# Mutating a minibinder against an Eggerthellaceae protein

The target was an Eggerthellaceae protein classed under "Sortase and related acyltransferases", possibly a single domain of it.

Target sequence: MVKPARKDAPMALEIRPYREEDLAGMLKVWNEVVEGGEAFPQIEPLTLEKAAEFFAAQTLSVVADLDGKVMGLYVLHPNNVGRCAHVGNASYAVASSVRGLGLGRALVEDSLAQAARKGFRGLQFNAVVAGNAGAIHLYEDLGFVRVGTVPGGFVNFMGGYEDIHIYYRDCVDTRRPC

Starting minibinder, 64 residues: MSRLERIKAKLEEIMMELSDIMDEIGDAINEGKNRKELIKLFNPVHMAYLAVYRAYRIAEYLLQ

Structure prediction before any mutation:
């Protein structure tokens, strides 16, 4: 039996579209963030059956594959309907066990490129929890601008009310109208 | 180690075991045999993981 190779190389990170085989891993990461009650507005965890429908219904669902395991993901979809549908929205989930390894940054960067390819003119986040300093620093470093704050717009897992910020960034160069 | 620290450590151990079980079931689902039955097995194990994770988060908060 061959022993595992020594850890002389960096971990292999691949950002790629999801496949059906990823669903259980995606669900673990997604529901961990939901249950954490500090980032996602959803309260109800997805079941595996509903996860298949949920991720398939997105404009795009993308995984962070770290050494063959799904350790992060994002979903991309229109932020609103009709005349507002040209602005995209994305939600990012990173497994708590691998925070600080740059997966969040890689996912946000990929989502900006993919939003442009899908025809969105920009990305909007509607509910960035004010206490989430890590997410705020990342978004601002990547050029997102805080466009507003809703006081007390989020109830956390301990029942406390927190402010939420609204962020926006163009994902394509906007041509000037003539 | 305080009582709350011991509780948190035990919760973490249970989470790790449940996570390993979920990984094994997920791999089996992807192999294609007994997919529907394995999904029925995965769901309650996953709900147990989430329940223990919530308890772990509360213990973490109380130790701040």

Every structure and every effect on binding described here was predicted by computer, not measured.

## Step 1: Y53N

The first mutation put asparagine in place of binder Tyr53, which lay against target Glu32 and Glu35. Predicted affinity decreased sharply, and the starting design remained the running best. Asn53 only grazed Glu35, and binder Tyr49 lost its hydrogen bond to Glu32. The ring probably covered a surface that a short side chain could not reach.

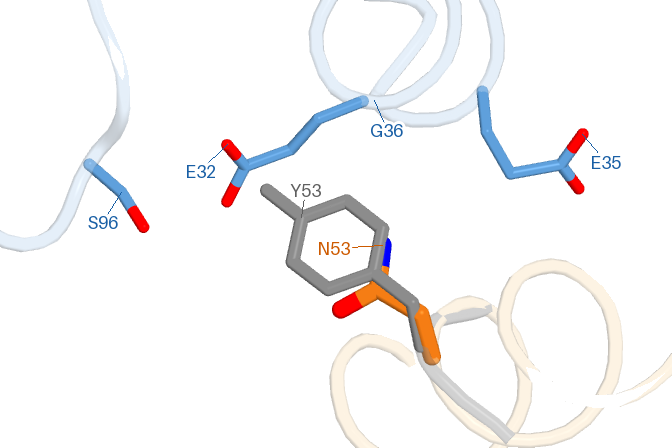
Y53N, with the old side chain in gray, the new one in orange, and target Glu32, Glu35, Gly36 and Ser96 in blue. Throughout, dashed lines are the polar contacts of just the one model drawn; the discussion ignores those that don't recur across predictions.

## Step 2: I39F/R57Y

Next, two aromatic residues came in together. Binder Ile39 had touched target Leu48 and Glu49, while binder Arg57 had hydrogen-bonded to the target's Gly36 backbone, formed a salt bridge with Glu38 and leaned on Phe157. This variant was expected to be a much weaker binder. It could not be placed reliably on the target, so the cause stayed unclear, and neither mutation could be blamed alone.

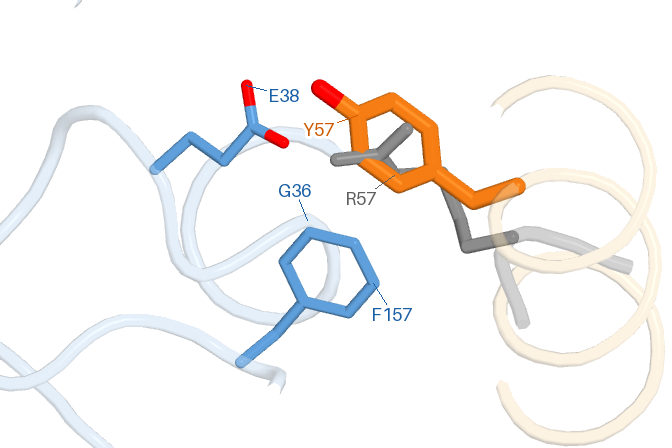
R57Y beside target Gly36, Glu38 and Phe157.

## Step 3: F42I

Binder Phe42, resting on target Ala24 and Leu48, became isoleucine. Predicted affinity decreased. Ile42 kept only Leu48, while binder Asn30 lost target Glu21 and binder Met47 lost target Pro45. The smaller side chain may have changed how the whole binder sat.

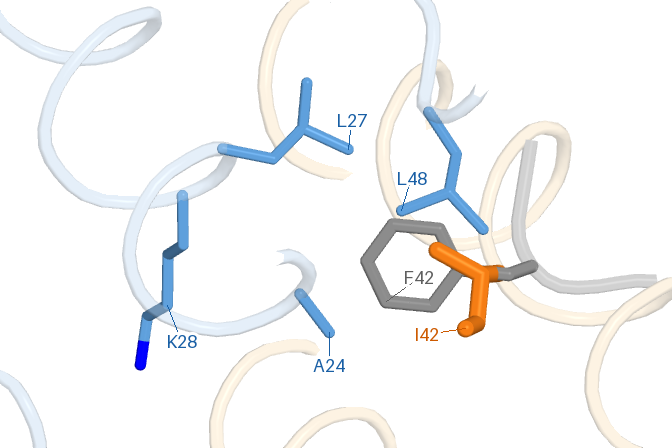
F42I among target Ala24, Leu27, Lys28 and Leu48.

## Step 4: S19Y

On the binder's first helix, tyrosine replaced Ser19, a hydrogen-bond partner of target Lys28. Predicted affinity stayed about level, and serine was retained. Tyr19 lay against target Met1 and Lys28, perhaps trading the hydrogen bond for packing of similar value.

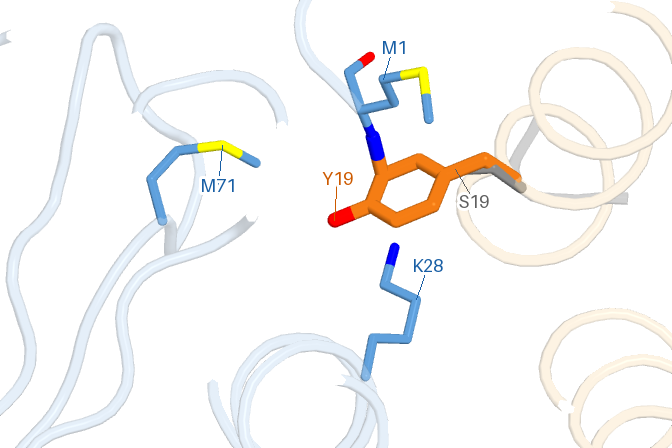
S19Y with target Met1, Lys28 and Met71.

## Step 5: H46F

Binder His46 was nestled against target Leu27, Lys28 and Asn31. With phenylalanine there, predicted affinity decreased steeply. No dependable model of the complex emerged, but a somewhat larger ring without polar atoms plausibly fitted poorly beside Asn31.

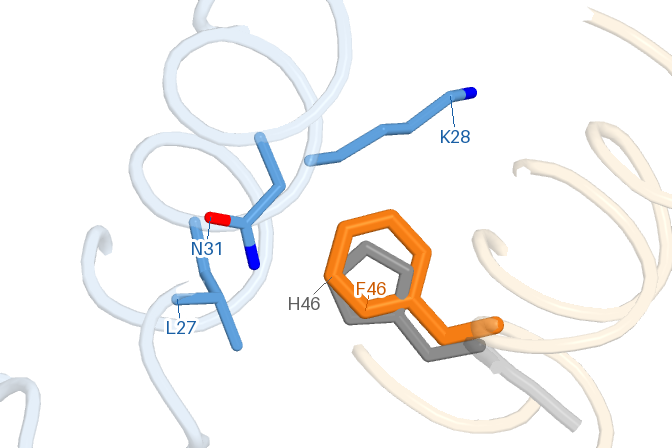
H46F facing target Leu27, Lys28 and Asn31.

## Step 6: M47Y

Tyrosine was then tried at binder Met47, which contacted target Pro45. The design was expected to bind about as well and was not adopted. Tyr47 merely brushed target Pro45 and Thr47, suggesting that close packing here contributed little.

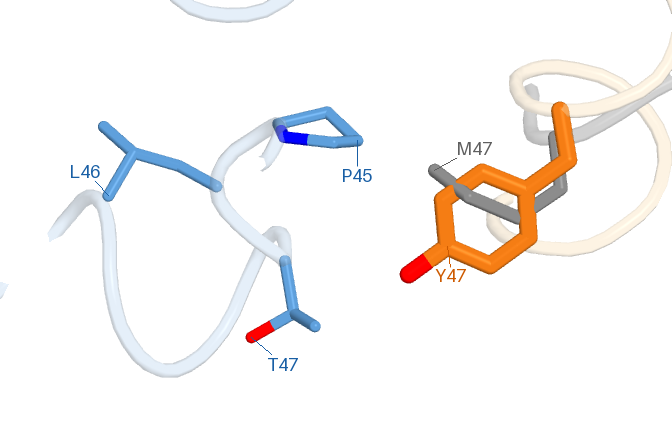
M47Y near target Pro45, Leu46 and Thr47.

## Step 7: P44A

Pro44, within the binder's second helix, had no lasting contact with the target. Changing it to alanine increased predicted affinity, and this became the running best. Ala44 made no lasting contact either, but binder Asn43 now touched target Thr47, while binder Ile58 left target Phe157. Proline interrupts helical hydrogen bonding, so its removal may have let the helix settle more favorably.

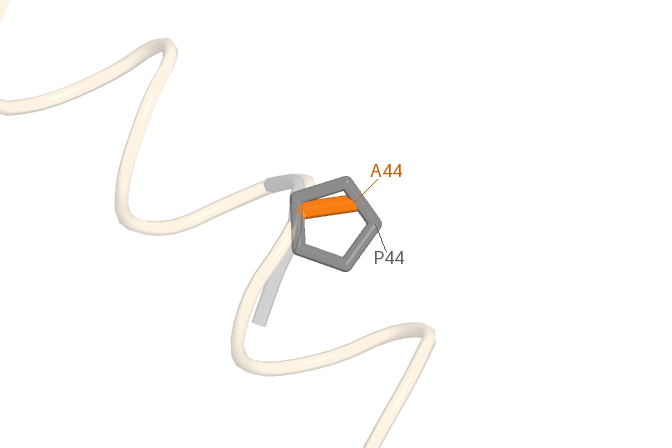
P44A, with no target residue near enough to be drawn.

## Step 8: S19D

Binder Ser19, now hydrogen-bonded to target Lys28 through both backbone and side chain, became aspartate. There was little change in predicted affinity, so serine stayed. Asp19 formed a salt bridge with Lys28, binder Phe42 reached target Leu27 and Lys28, and binder His46 hydrogen-bonded to target Asn31. These gains may simply have offset the loss of serine's bonds.

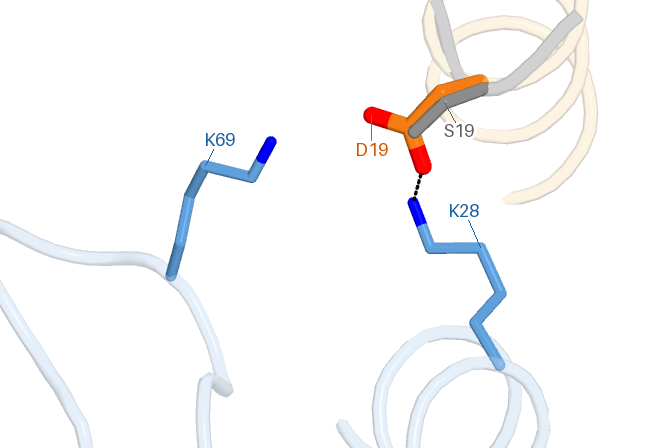
S19D alongside target Lys28 and Lys69.

## Step 9: R54L

Leucine replaced binder Arg54, which lay along target Glu35 and formed a salt bridge with it. The result was expected to be a weaker binder. Leu54 still touched Glu35 and also reached target Phe157, but nonpolar contact apparently could not make up for the charge pairing.

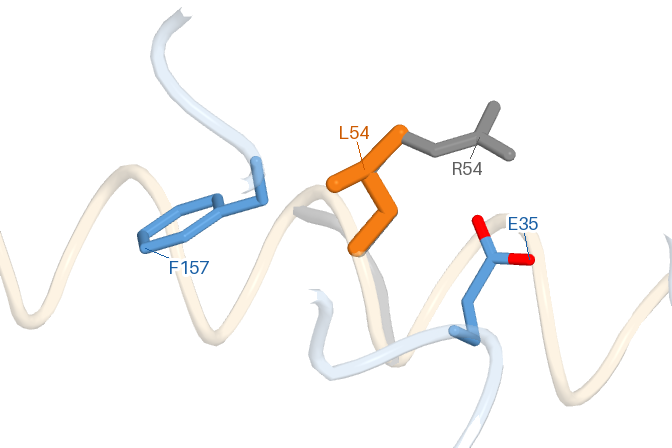
R54L with target Glu35 and Phe157.

## Step 10: N43D

Binder Asn43 touched target Thr47 and hydrogen-bonded to the target's Leu48 backbone and to Glu49. With aspartate in its place, predicted affinity increased, and N43D joined P44A in the running best. Asp43 kept the Thr47 and Leu48 contacts, while both it and binder Ile39 lost Glu49. A carboxylate may accept a backbone hydrogen bond more strongly, though the contacts alone did not explain the gain.

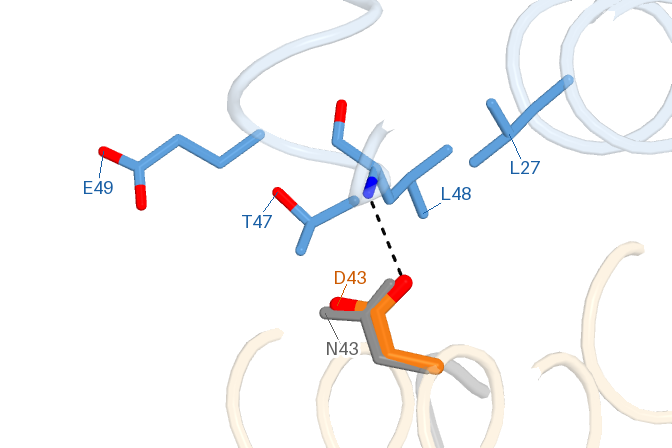
N43D near target Leu27, Thr47, Leu48 and Glu49.

## Step 11: H46Y

Binder His46, still against target Leu27, Lys28 and Asn31, was changed to tyrosine. A large decrease in predicted affinity followed. As with phenylalanine, no trustworthy bound arrangement was found. Since adding a hydroxyl brought no rescue, ring size looked like the shared problem.

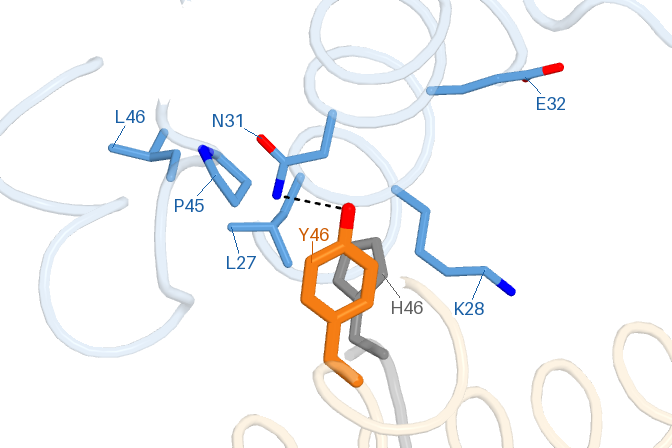
H46Y with nearby target residues, including Leu27, Lys28, Asn31 and Glu32.

## Step 12: D23N

This mutation neutralized binder Asp23, which formed salt bridges with target Lys28 and Lys69. Predicted affinity decreased. Asn23 managed only a hydrogen bond to Lys28, so the negative charge was probably what suited this pair of lysines.

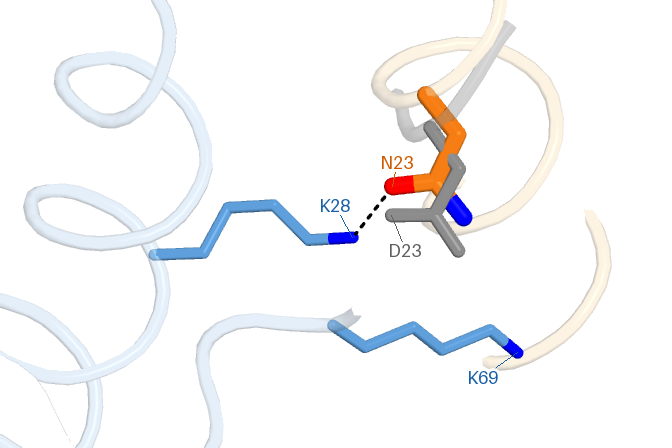
D23N beside target Lys28 and Lys69.

## Step 13: H46N

Asparagine now took the place of binder His46, the neighbor of target Leu27, Lys28 and Asn31. This design was expected to be a stronger binder, and H46N was carried forward. Asn46 exchanged histidine's packing for a hydrogen bond to Asn31, and binder Phe42 gained contact with Leu27. Taken with the phenylalanine and tyrosine results, this suggested a cramped site that preferred a small polar group.

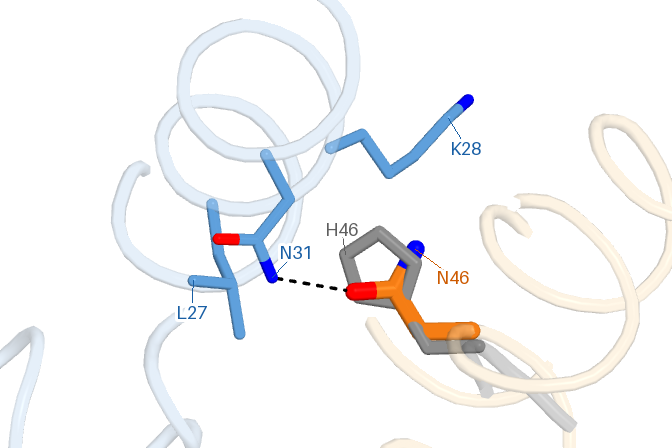
H46N facing target Leu27, Lys28 and Asn31.

## Step 14: F42I

In the new running best, binder Phe42 touched target Ala24, Leu27 and Lys28, and isoleucine was tried again. Predicted affinity hardly moved, and phenylalanine stayed. Ile42 contacted target Ala24 and Leu48, while binder Arg57 lost its packing against target Glu38. Unlike in step 3, isoleucine reached Ala24, so the intervening mutations may have made the ring less necessary.

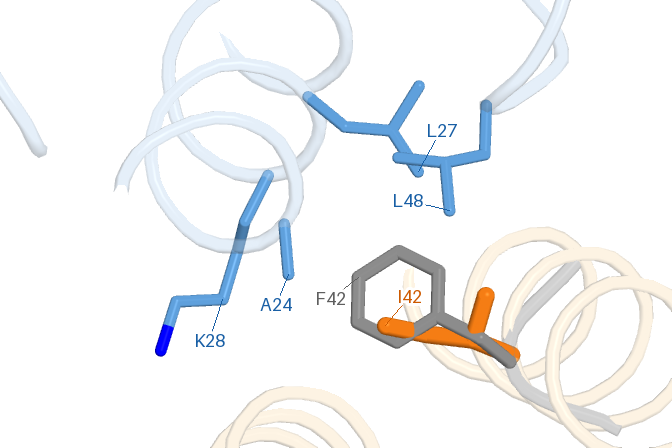
F42I surrounded by target Ala24, Leu27, Lys28 and Leu48.

## Step 15: R35K

Binder Arg35, in a salt bridge with target Glu20, became lysine. Expected binding was much the same, and the running best stood. Lys35 had no persistent target contact, implying that this salt bridge added little.

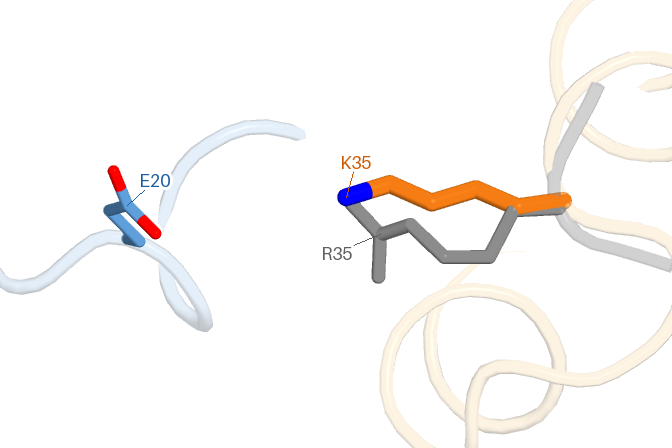
R35K near target Glu20.

## Step 16: D43N

Binder Asp43, touching target Thr47 and hydrogen-bonded to the Leu48 backbone, reverted to asparagine. Predicted affinity was essentially unchanged, so aspartate remained. Asn43 kept those contacts and regained its hydrogen bond to target Glu49, which binder Ile39 also touched again. Aspartate's earlier advantage may have mattered less once binder Asn46 was present.

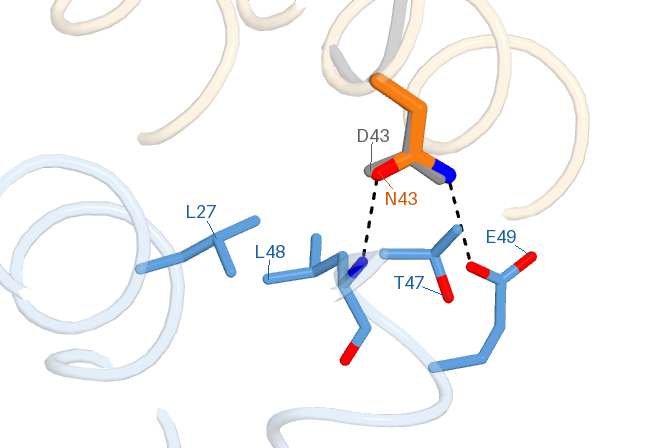
D43N with target Leu27, Thr47, Leu48 and Glu49.

## Step 17: M22E/L41A

Binder Met22, lying against target Lys28, became glutamate, and binder Leu41, with no stable target contact, became alanine. Predicted affinity increased, and both mutations were kept. Glu22 still lay against Lys28, Ala41 remained out of stable contact, and binder Asn46 gained packing with target Leu27. A negative charge near the lysine may have helped, but no salt bridge appeared, and neither mutation was tested alone.

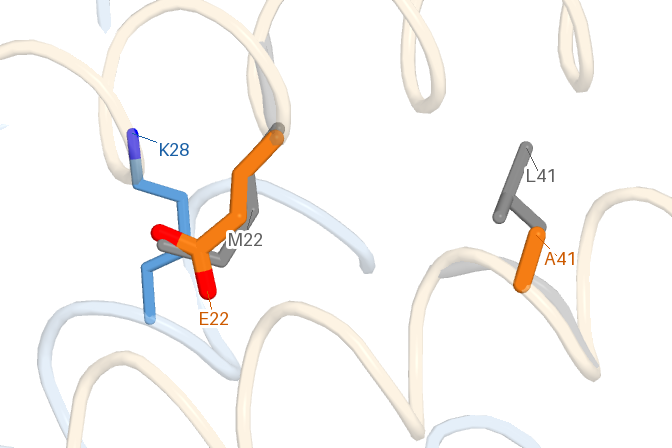
M22E/L41A, shown with target Lys28.

## The final design: M22E/L41A/N43D/P44A/H46N

The design from step 17 was the best overall. It was expected to be a far stronger binder than the start, and its interface was modelled with confidence.

Final sequence: MSRLERIKAKLEEIMMELSDIEDEIGDAINEGKNRKELIKAFDAVNMAYLAVYRAYRIAEYLLQ

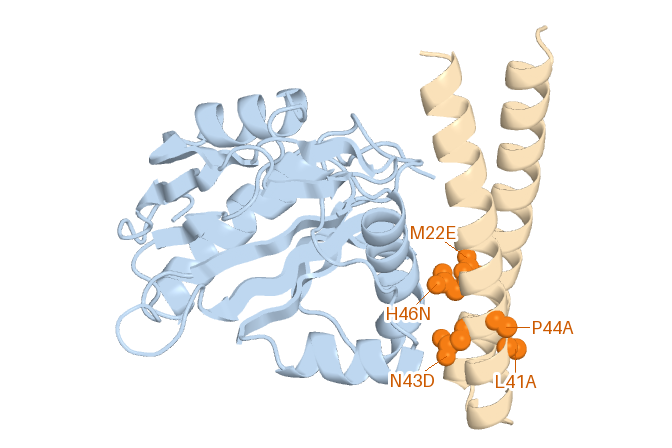
The final complex, with the target in pale blue, the binder in pale orange, and side chains that differ from the start as orange spheres.

## What this target wanted from a binder

On the binder's first helix, the predictions favored an acid at position 23, facing target Lys28 and Lys69. Glutamate at 22 was favored too, though tested only alongside alanine at 41.

On the second helix, they favored a small polar side chain at 46 for target Asn31, a broad ring at 53 over target Glu32 and Glu35, and a positive charge at 54 for Glu35. Phenylalanine was the safer choice at 42, and aspartate at 43 matched or beat asparagine against the target's Leu48 backbone. Binder Ile39 and Arg57 seemed worth keeping, although they were only replaced together. Binder Asn30, Tyr49, Leu50 and Tyr61 also lined the interface but were never varied, while positions 19, 35 and 47 tolerated what was tried.

The predictions argued against proline within the helix at 44, removing the charge at 23 or 54, and especially against a short side chain at 53, aromatics at 39 and 57 together, or phenylalanine or tyrosine at 46.